# Substitutions in a minibinder against a Bifidobacterium helix-turn-helix protein

The target was a helix-turn-helix domain-containing protein from Bifidobacterium.

Target sequence: MTVRNRNNARNSIDRPVMVKIGGIIKQLRKSLTDVNPPTREGFINAGSDLGLPADWITEKSLANIENGLNMPSLRTLYNLSIALQTDTTDLFVKISRAFLNDDKRKPTNGQTKQ

Starting binder sequence: VRRRRRRRFRVSEAERERRIDAAERVYDEELRRRGSGDREARRAFLRGALLLLPLADGEDAARMIRELLAEV

Here is the predicted structure of the unmutated complex.
Amino acid sequence: MTVRNRNNARNSIDRPVMVKIGGIIKQLRKSLTDVNPPTREGFINAGSDLGLPADWITEKSLANIENGLNMPSLRTLYNLSIALQTDTTDLFVKISRAFLNDDKRKPTNGQTKQ
Amino acid sequence: VRRRRRRRFRVSEAERERRIDAAERVYDEELRRRGSGDREARRAFLRGALLLLPLADGEDAARMIRELLAEV
Repeated sequence: MTVRNRNNARNSIDRPVMVKIGGIIKQLRKSLTDVNPPTREGFINAGSDLGLPADWITEKSLANIENGLNMPSLRTLYNLSIALQTDTTDLFVKISRAFLNDDKRKPTNGQTKQ
Repeated sequence: VRRRRRRRFRVSEAERERRIDAAERVYDEELRRRGSGDREARRAFLRGALLLLPLADGEDAARMIRELLAEV
């Protein structure tokens, strides 16, 4: 049975956008210096120590988000901002920019590749 | 982050949950009603954020999100 929660509308979001969002979250997670072990499981446990509910995210859901396979919900993004130890607004602004086409304009112009 | 502010929320956890759910409904509804363009998805995300972020970061967040929406 395929689990399809109420978030099917988010599945219409373009995959390159979801990949950029996942990269933002992964980069922020990996930049934390107080997560031991520095794994997804360690990060999720650290978030619970910061006051998030015990089931605030699964390791599988976090991996899918980071790999651009799913768009996180607003609830998950809010919780992620706490676990990432960053201002929620700063995180949401960064994510909002992933929808812009700025990166599509630079197919490595610095190396003159086409 | 020992120098960061300790709390971002000023409302009860139950009220926070209700407001998060409301923001989520706006986001999902906007996504469902529109075609799947990146610009339209960004607007949907920002409209949901407009409802959620004042809870987390106060009224300055609302102004910032409104400015981003005006640019779209």

All structures and binding outcomes described here came from computation rather than experiment.

## The ends of binder helix 2

The complex formed with the binder bearing serine 36 to proline and aspartate 57 to phenylalanine was predicted to be looser than with the starting design. Pro36, in the loop before helix 2, kept the serine's contact with target Ser12. Asp57 had hydrogen-bonded to the side chain and backbone of target Thr89, whereas Phe57 simply rested against Thr88. This variant alone could not separate the two substitutions, and neither was kept.

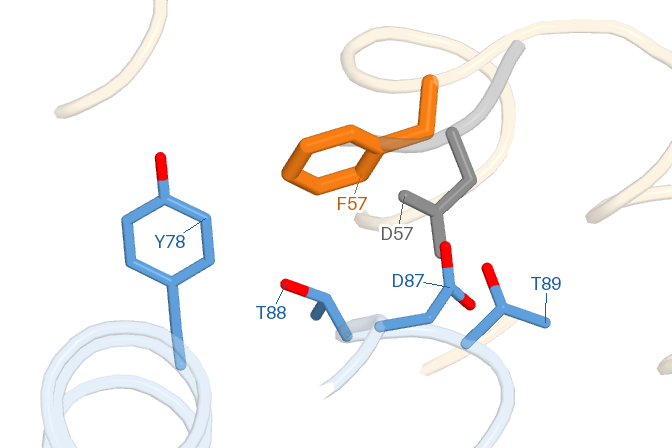
Aspartate 57 to phenylalanine, with the old side chain in gray, the new one in orange, and target Tyr78, Asp87, Thr88 and Thr89 in blue. Only one of the repeated predictions is pictured each time, with dashes for its possible hydrogen bonds; the text follows the consensus of the predictions, so the two can differ.

Judged against the starting design, the leucine 55 to arginine variant's predicted hold on the target was neither firmer nor looser. Neither side chain at this helix 2 position made a lasting contact, which probably explained the tolerance for a charge. Nearby, binder Leu52 lost its contacts with target Leu74 and Tyr78 at no evident net cost. Leu55 was retained.

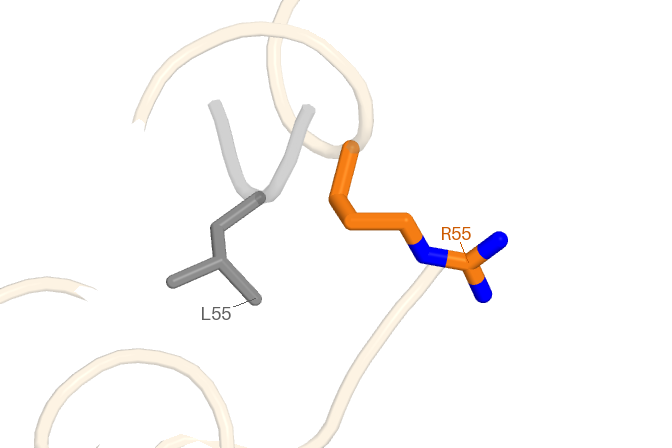
Leucine 55 to arginine, with no target residue near enough to draw.

Predicted affinity following aspartate 57 to phenylalanine alone turned out essentially unchanged, and the substitution was not kept. The ring lay against target Tyr78 and Thr88, perhaps compensating for the lost hydrogen bonds to Thr89. The earlier decline therefore seemed to involve Pro36, alone or in combination, possibly because proline restricted the loop's backbone.

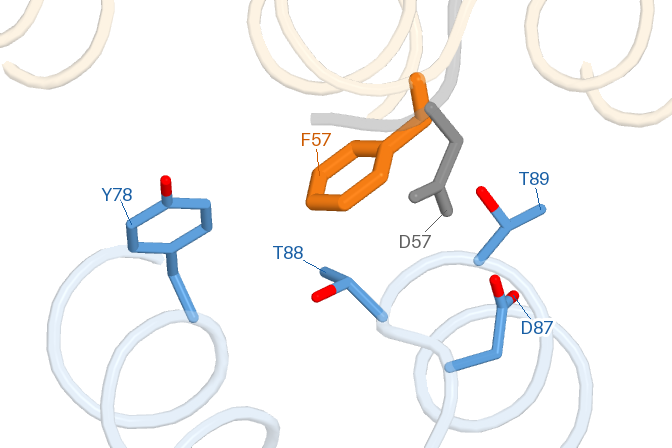
Aspartate 57 to phenylalanine beside target Tyr78, Asp87, Thr88 and Thr89.

## The acidic face of binder helix 1

When glutamate 17 to histidine and glutamate 24 to histidine were modeled together, the complex was greatly destabilized, and the binder could not be placed reliably. In the starting design, Glu17 formed a salt bridge with target Arg75. Glu24 formed one with target Arg10, lay against Ser73 and Leu74, and hydrogen-bonded to the backbone of Leu74 and Arg75. Mostly neutral histidines probably made poor partners for these arginines, although the share of each substitution was unknown.

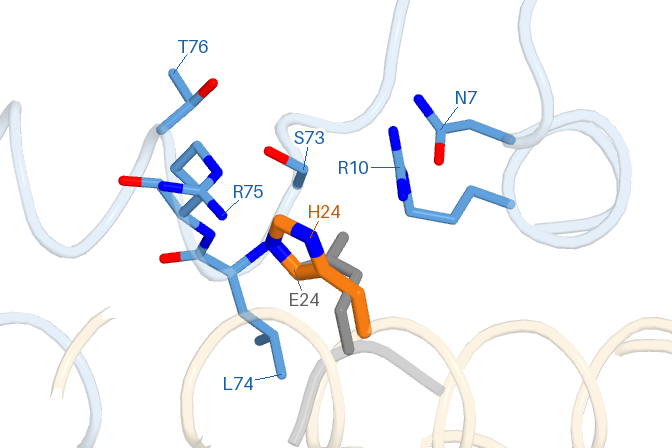
Glutamate 24 to histidine, with the variant laid onto the earlier pose near target Arg10, Ser73, Leu74 and Arg75.

When glutamate 24 to methionine and glutamate 40 to glycine were introduced into the starting design, predicted binding declined sharply, leaving no dependable binding mode. Glu40 had no stable target contact, so suspicion fell on the loss of Glu24's charge and hydrogen bonds. However, a flexible glycine could also have weakened helix 2.

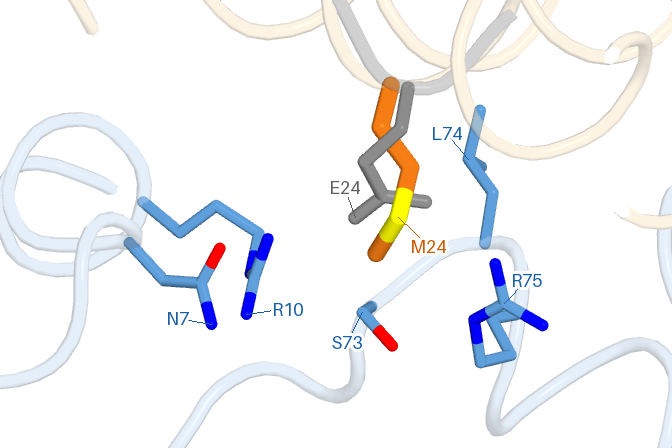
Glutamate 24 to methionine, superimposed on the earlier pose beside target Arg10, Ser73, Leu74 and Arg75.

With the binder bearing only glutamate 24 to tyrosine, the modeled complex was far looser than with the starting design, and its geometry was uncertain. A change at this position was thus enough to disrupt the interface. Tyrosine can form hydrogen bonds, but its bulky, neutral ring presumably could not engage both target Arg10 and the nearby backbone.

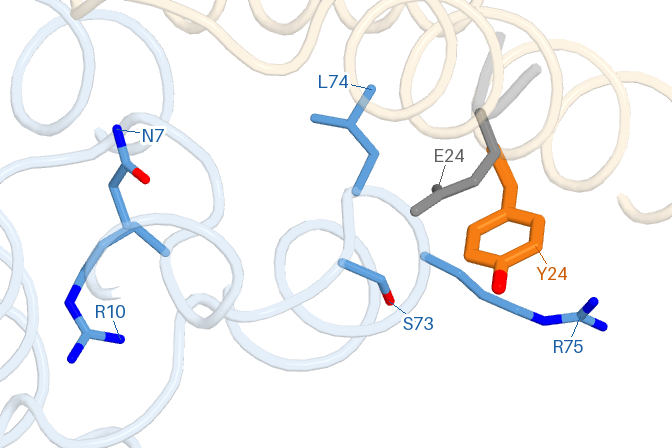
Glutamate 24 to tyrosine among target Asn7, Arg10, Ser73, Leu74 and Arg75.

Judged against the starting design, the glutamate 24 to isoleucine variant's predicted hold was much looser, again without a trustworthy placement. Target Leu74 and Arg75 began a helix, where exposed backbone NH groups generally favor a negatively charged acceptor. Like the other replacements, isoleucine lacked the carboxylate that appeared to fill this role. The starting sequence remained the best design so far.

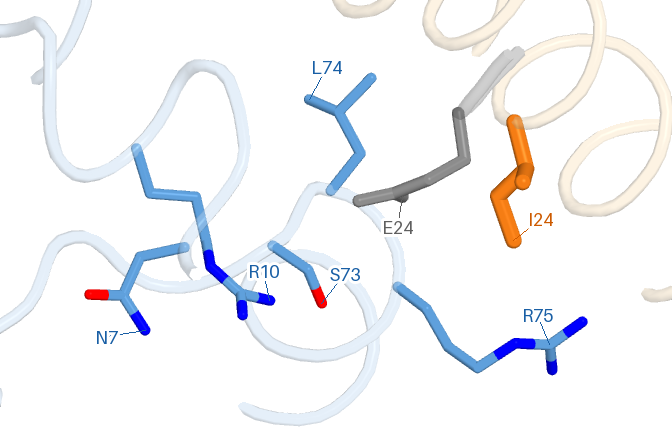
Glutamate 24 to isoleucine near target Asn7, Arg10, Ser73, Leu74 and Arg75.

## Binder helix 2, its surroundings and the chain ends

Computed affinity following valine 1 to serine and glycine 48 to phenylalanine turned out far lower, and no clear binding mode emerged. Val1, at the binder's N terminus, had no persistent contact, while Gly48 in helix 2 only grazed target Leu74. A large ring may have found no room where the helix approached the target, but neither substitution was tested alone.

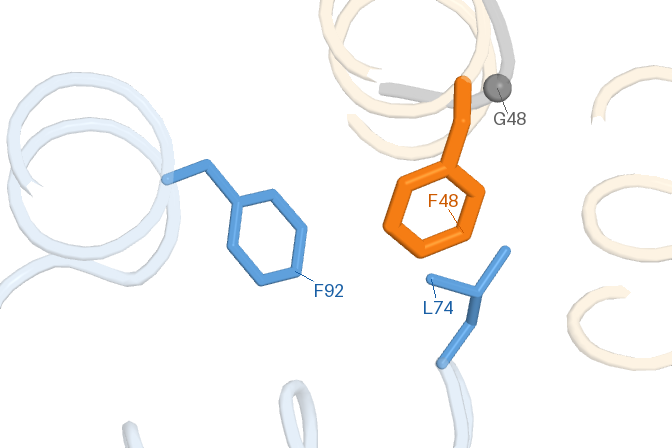
Glycine 48 to phenylalanine with target Leu74 and Phe92.

When aspartate 57 to tyrosine was modeled, the stability of the complex was largely unaffected. Tyr57 exchanged the aspartate's hydrogen bonds to target Thr89 for a hydrogen bond and packing with Thr88. As with phenylalanine, this end of helix 2 seemed to accept an aromatic residue without benefiting from it, and Asp57 stayed.

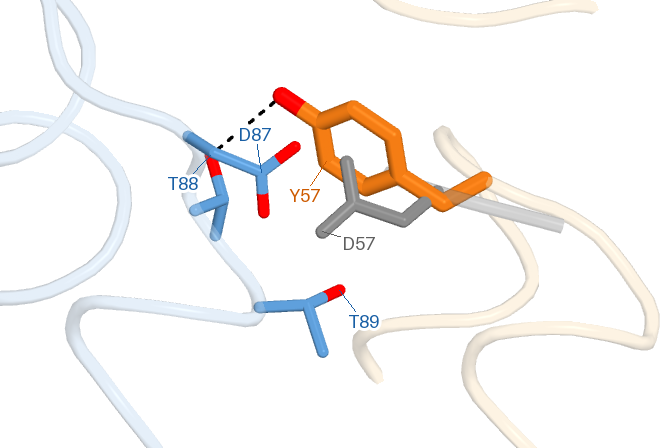
Aspartate 57 to tyrosine beside target Asp87, Thr88 and Thr89.

When arginine 16 to methionine and alanine 41 to valine were introduced into the starting design, predicted binding declined. Met16 in helix 1 settled against target Tyr78, which the arginine had only brushed. Ala41 in helix 2 had touched target Phe99, but Val41 met Arg10 and Ile13 instead. The binder shifted, separating its Glu24 from target Ser73 and its Leu31 from target Arg10. The branched valine may have forced this movement, though its effect was not isolated.

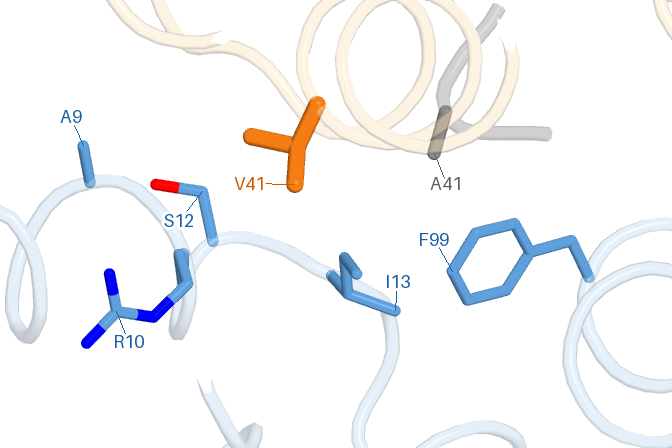
Alanine 41 to valine with target Ala9, Arg10, Ser12, Ile13 and Phe99.

The complex formed with the binder bearing valine 72 to leucine was predicted to be tighter than with the starting design. Neither residue at the binder's C terminus touched the target consistently, so their contacts did not explain the gain. Leu72 was carried forward, and this variant became the best design so far.

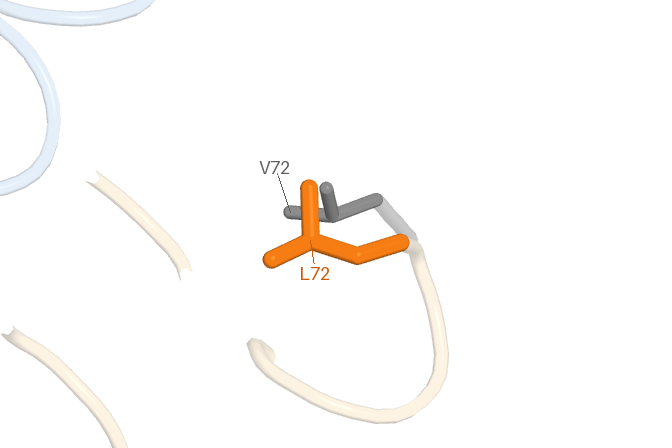
Valine 72 to leucine, with no target residue within drawing range.

Judged against the best design so far, the variant combining glutamate 24 to tyrosine with alanine 41 to valine had a far looser predicted hold and no reliable placement. Tyr24 had already been disruptive alone, so losing the carboxylate beside target Arg10 was probably sufficient. Any further cost of enlarging Ala41 near target Phe99 could not be distinguished.

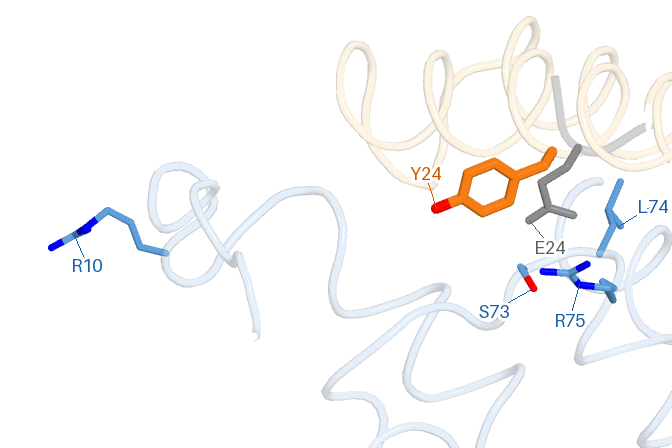
Glutamate 24 to tyrosine beside target Arg10, Ser73, Leu74 and Arg75.

Predicted affinity following alanine 41 to tyrosine and arginine 42 to isoleucine turned out much lower, with the binder's position left uncertain. Both original helix 2 residues had contacted target Phe99, and Arg42 had also reached Leu100 and hydrogen-bonded to the Ser96 backbone. Crowding by tyrosine, loss of the arginine's contacts, or both could have been responsible.

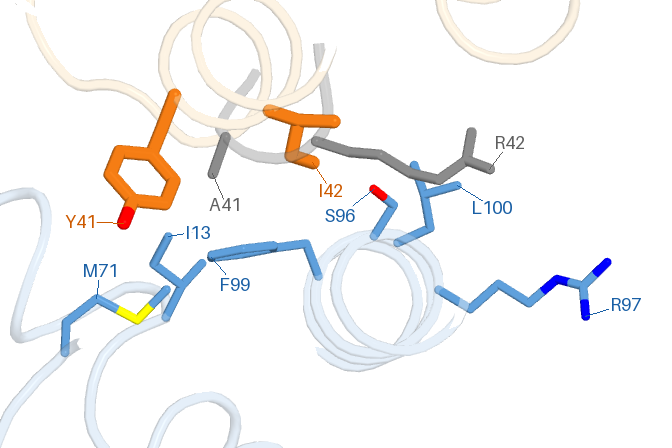
Alanine 41 to tyrosine and arginine 42 to isoleucine near target Ile13, Ser96, Phe99 and Leu100.

When serine 36 to proline and phenylalanine 45 to valine were modeled, the complex was strongly destabilized. In the best design so far, Ser36 hydrogen-bonded to the backbone of target Ser12 and lay against Ser12 and Ile13, whereas Pro36 scarcely reached Ser12. Phe45 in helix 2 had occupied a largely hydrophobic patch of target Leu74, Leu77, Phe92, Ile95, Ser96 and Phe99. The smaller Val45 lost Leu74, Leu77 and Ile95, and binder Leu53 also left target Phe92. Underfilling this patch plausibly caused much of the loss, though proline may have contributed.

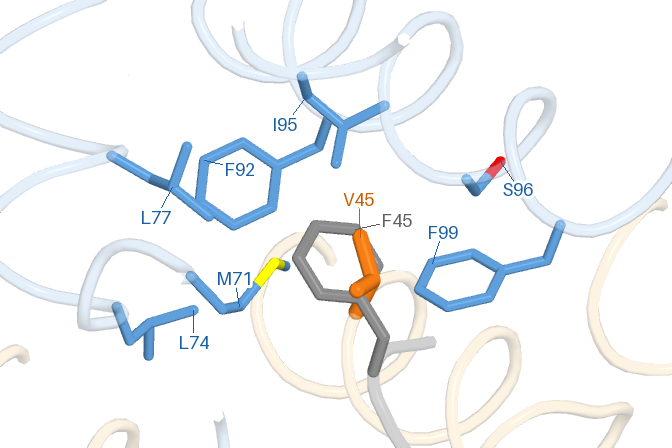
Phenylalanine 45 to valine among target Leu74, Leu77, Phe92, Ile95, Ser96 and Phe99.

## Binder helix 3 and the other helical contacts

When isoleucine 65 to phenylalanine and leucine 68 to arginine were introduced into the best design so far, predicted binding improved. In helix 3, Ile65 had only skimmed target Val93, whereas Phe65 spread across Thr89, Phe92 and Val93. Arg68 preserved the leucine's contact with target Val93 and added a salt bridge to Asp90. Binder Leu72 also reached target Arg97, while binder Leu46, Ala61 and Met64 lost contacts. Broader packing and charge pairing could each have helped, and both substitutions were carried forward with Leu72.

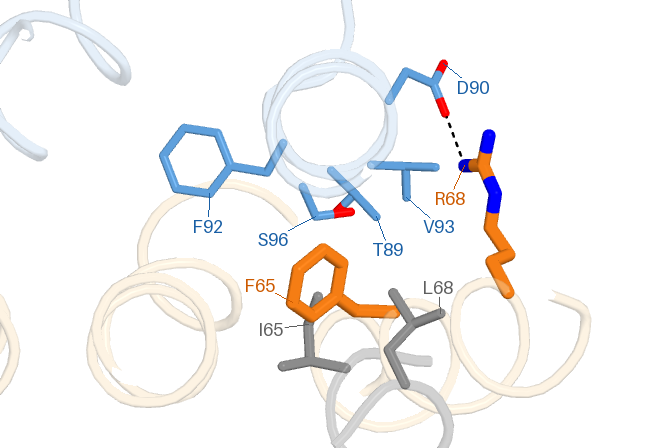
Isoleucine 65 to phenylalanine and leucine 68 to arginine with target Thr89, Asp90, Phe92 and Val93.

The modeled complex with the binder bearing glutamate 24 to methionine was far looser than with the best design so far and had no well-defined arrangement. Here methionine was disruptive without the accompanying Gly40. The new helix 3 contacts apparently could not make up for the missing salt bridge to target Arg10 and the backbone hydrogen bonds.

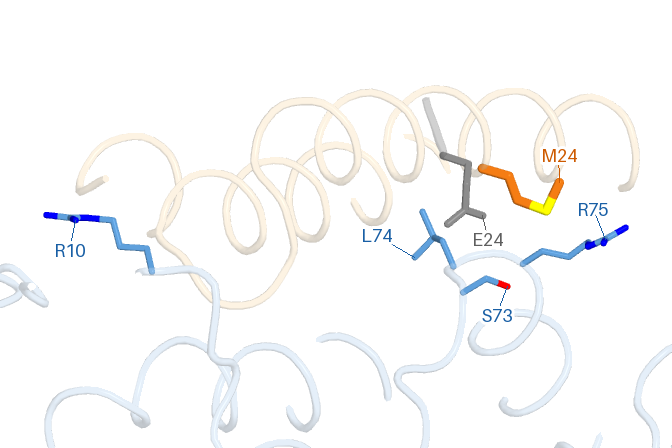
Glutamate 24 to methionine beside target Arg10, Ser73, Leu74 and Arg75.

Judged against the best design so far, the arginine 42 to leucine variant's predicted hold was about as firm. Leu42 gave up the arginine's contacts with target Ser96, Phe99 and Leu100, and the binder adopted a different pose. This hinted that Tyr41 had been the greater problem in the earlier pair, although the changed pose and the difference between leucine and isoleucine limited that inference. Arg42 was retained.

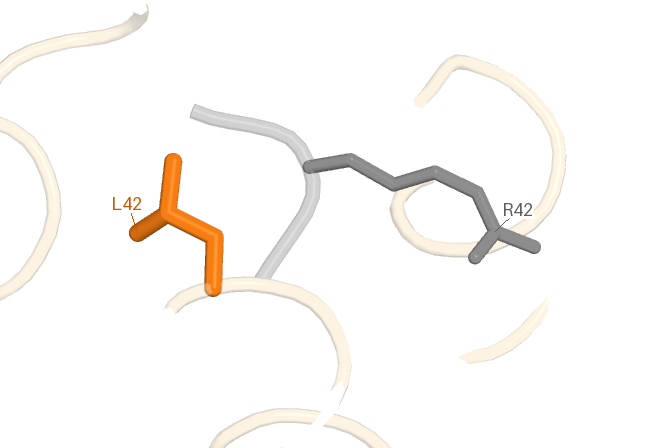
Arginine 42 to leucine, with the old binder laid onto the new pose and no target residue close enough to draw.

## The interface as a whole

The best design overall combined valine 72 to leucine, isoleucine 65 to phenylalanine and leucine 68 to arginine. It was predicted to bind far better than the starting design, with a confidently modeled interface.

Final binder sequence: VRRRRRRRFRVSEAERERRIDAAERVYDEELRRRGSGDREARRAFLRGALLLLPLADGEDAARMFRERLAEL

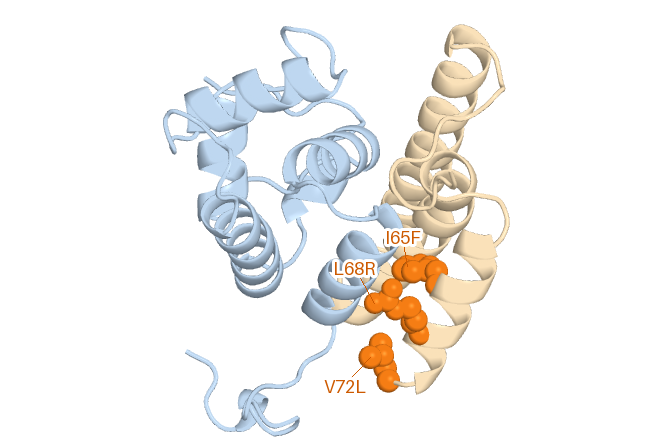
The final complex, with the target in pale blue, the binder in pale orange and the side chains that differ from the start as orange spheres.

The predictions favored an acidic face on binder helix 1, with Glu17 and Asp21 opposite target Arg75, and Glu24 and Asp28 opposite target Arg10. The evidence was strongest for Glu24, whose carboxylate also bound the target backbone and for which every neutral replacement tried fared badly.

On helix 2, they favored a large hydrophobic residue such as Phe45 in the patch between target Leu74, Phe92 and Phe99, flanked by the small Ala41 and Gly48. On helix 3, they favored aromatic Phe65 over target Phe92 and Val93 together with positively charged Arg68 beside target Asp90. These preferences all rested on paired substitutions. Leucine was preferred to valine at binder position 72 for unclear reasons, while positions 42, 55 and 57 tolerated the single substitutions tried.

Overall, the predictions argued against removing the binder's Glu24 carboxylate and, less conclusively, against shrinking Phe45, adding bulk at positions 41 or 48, or placing proline at position 36.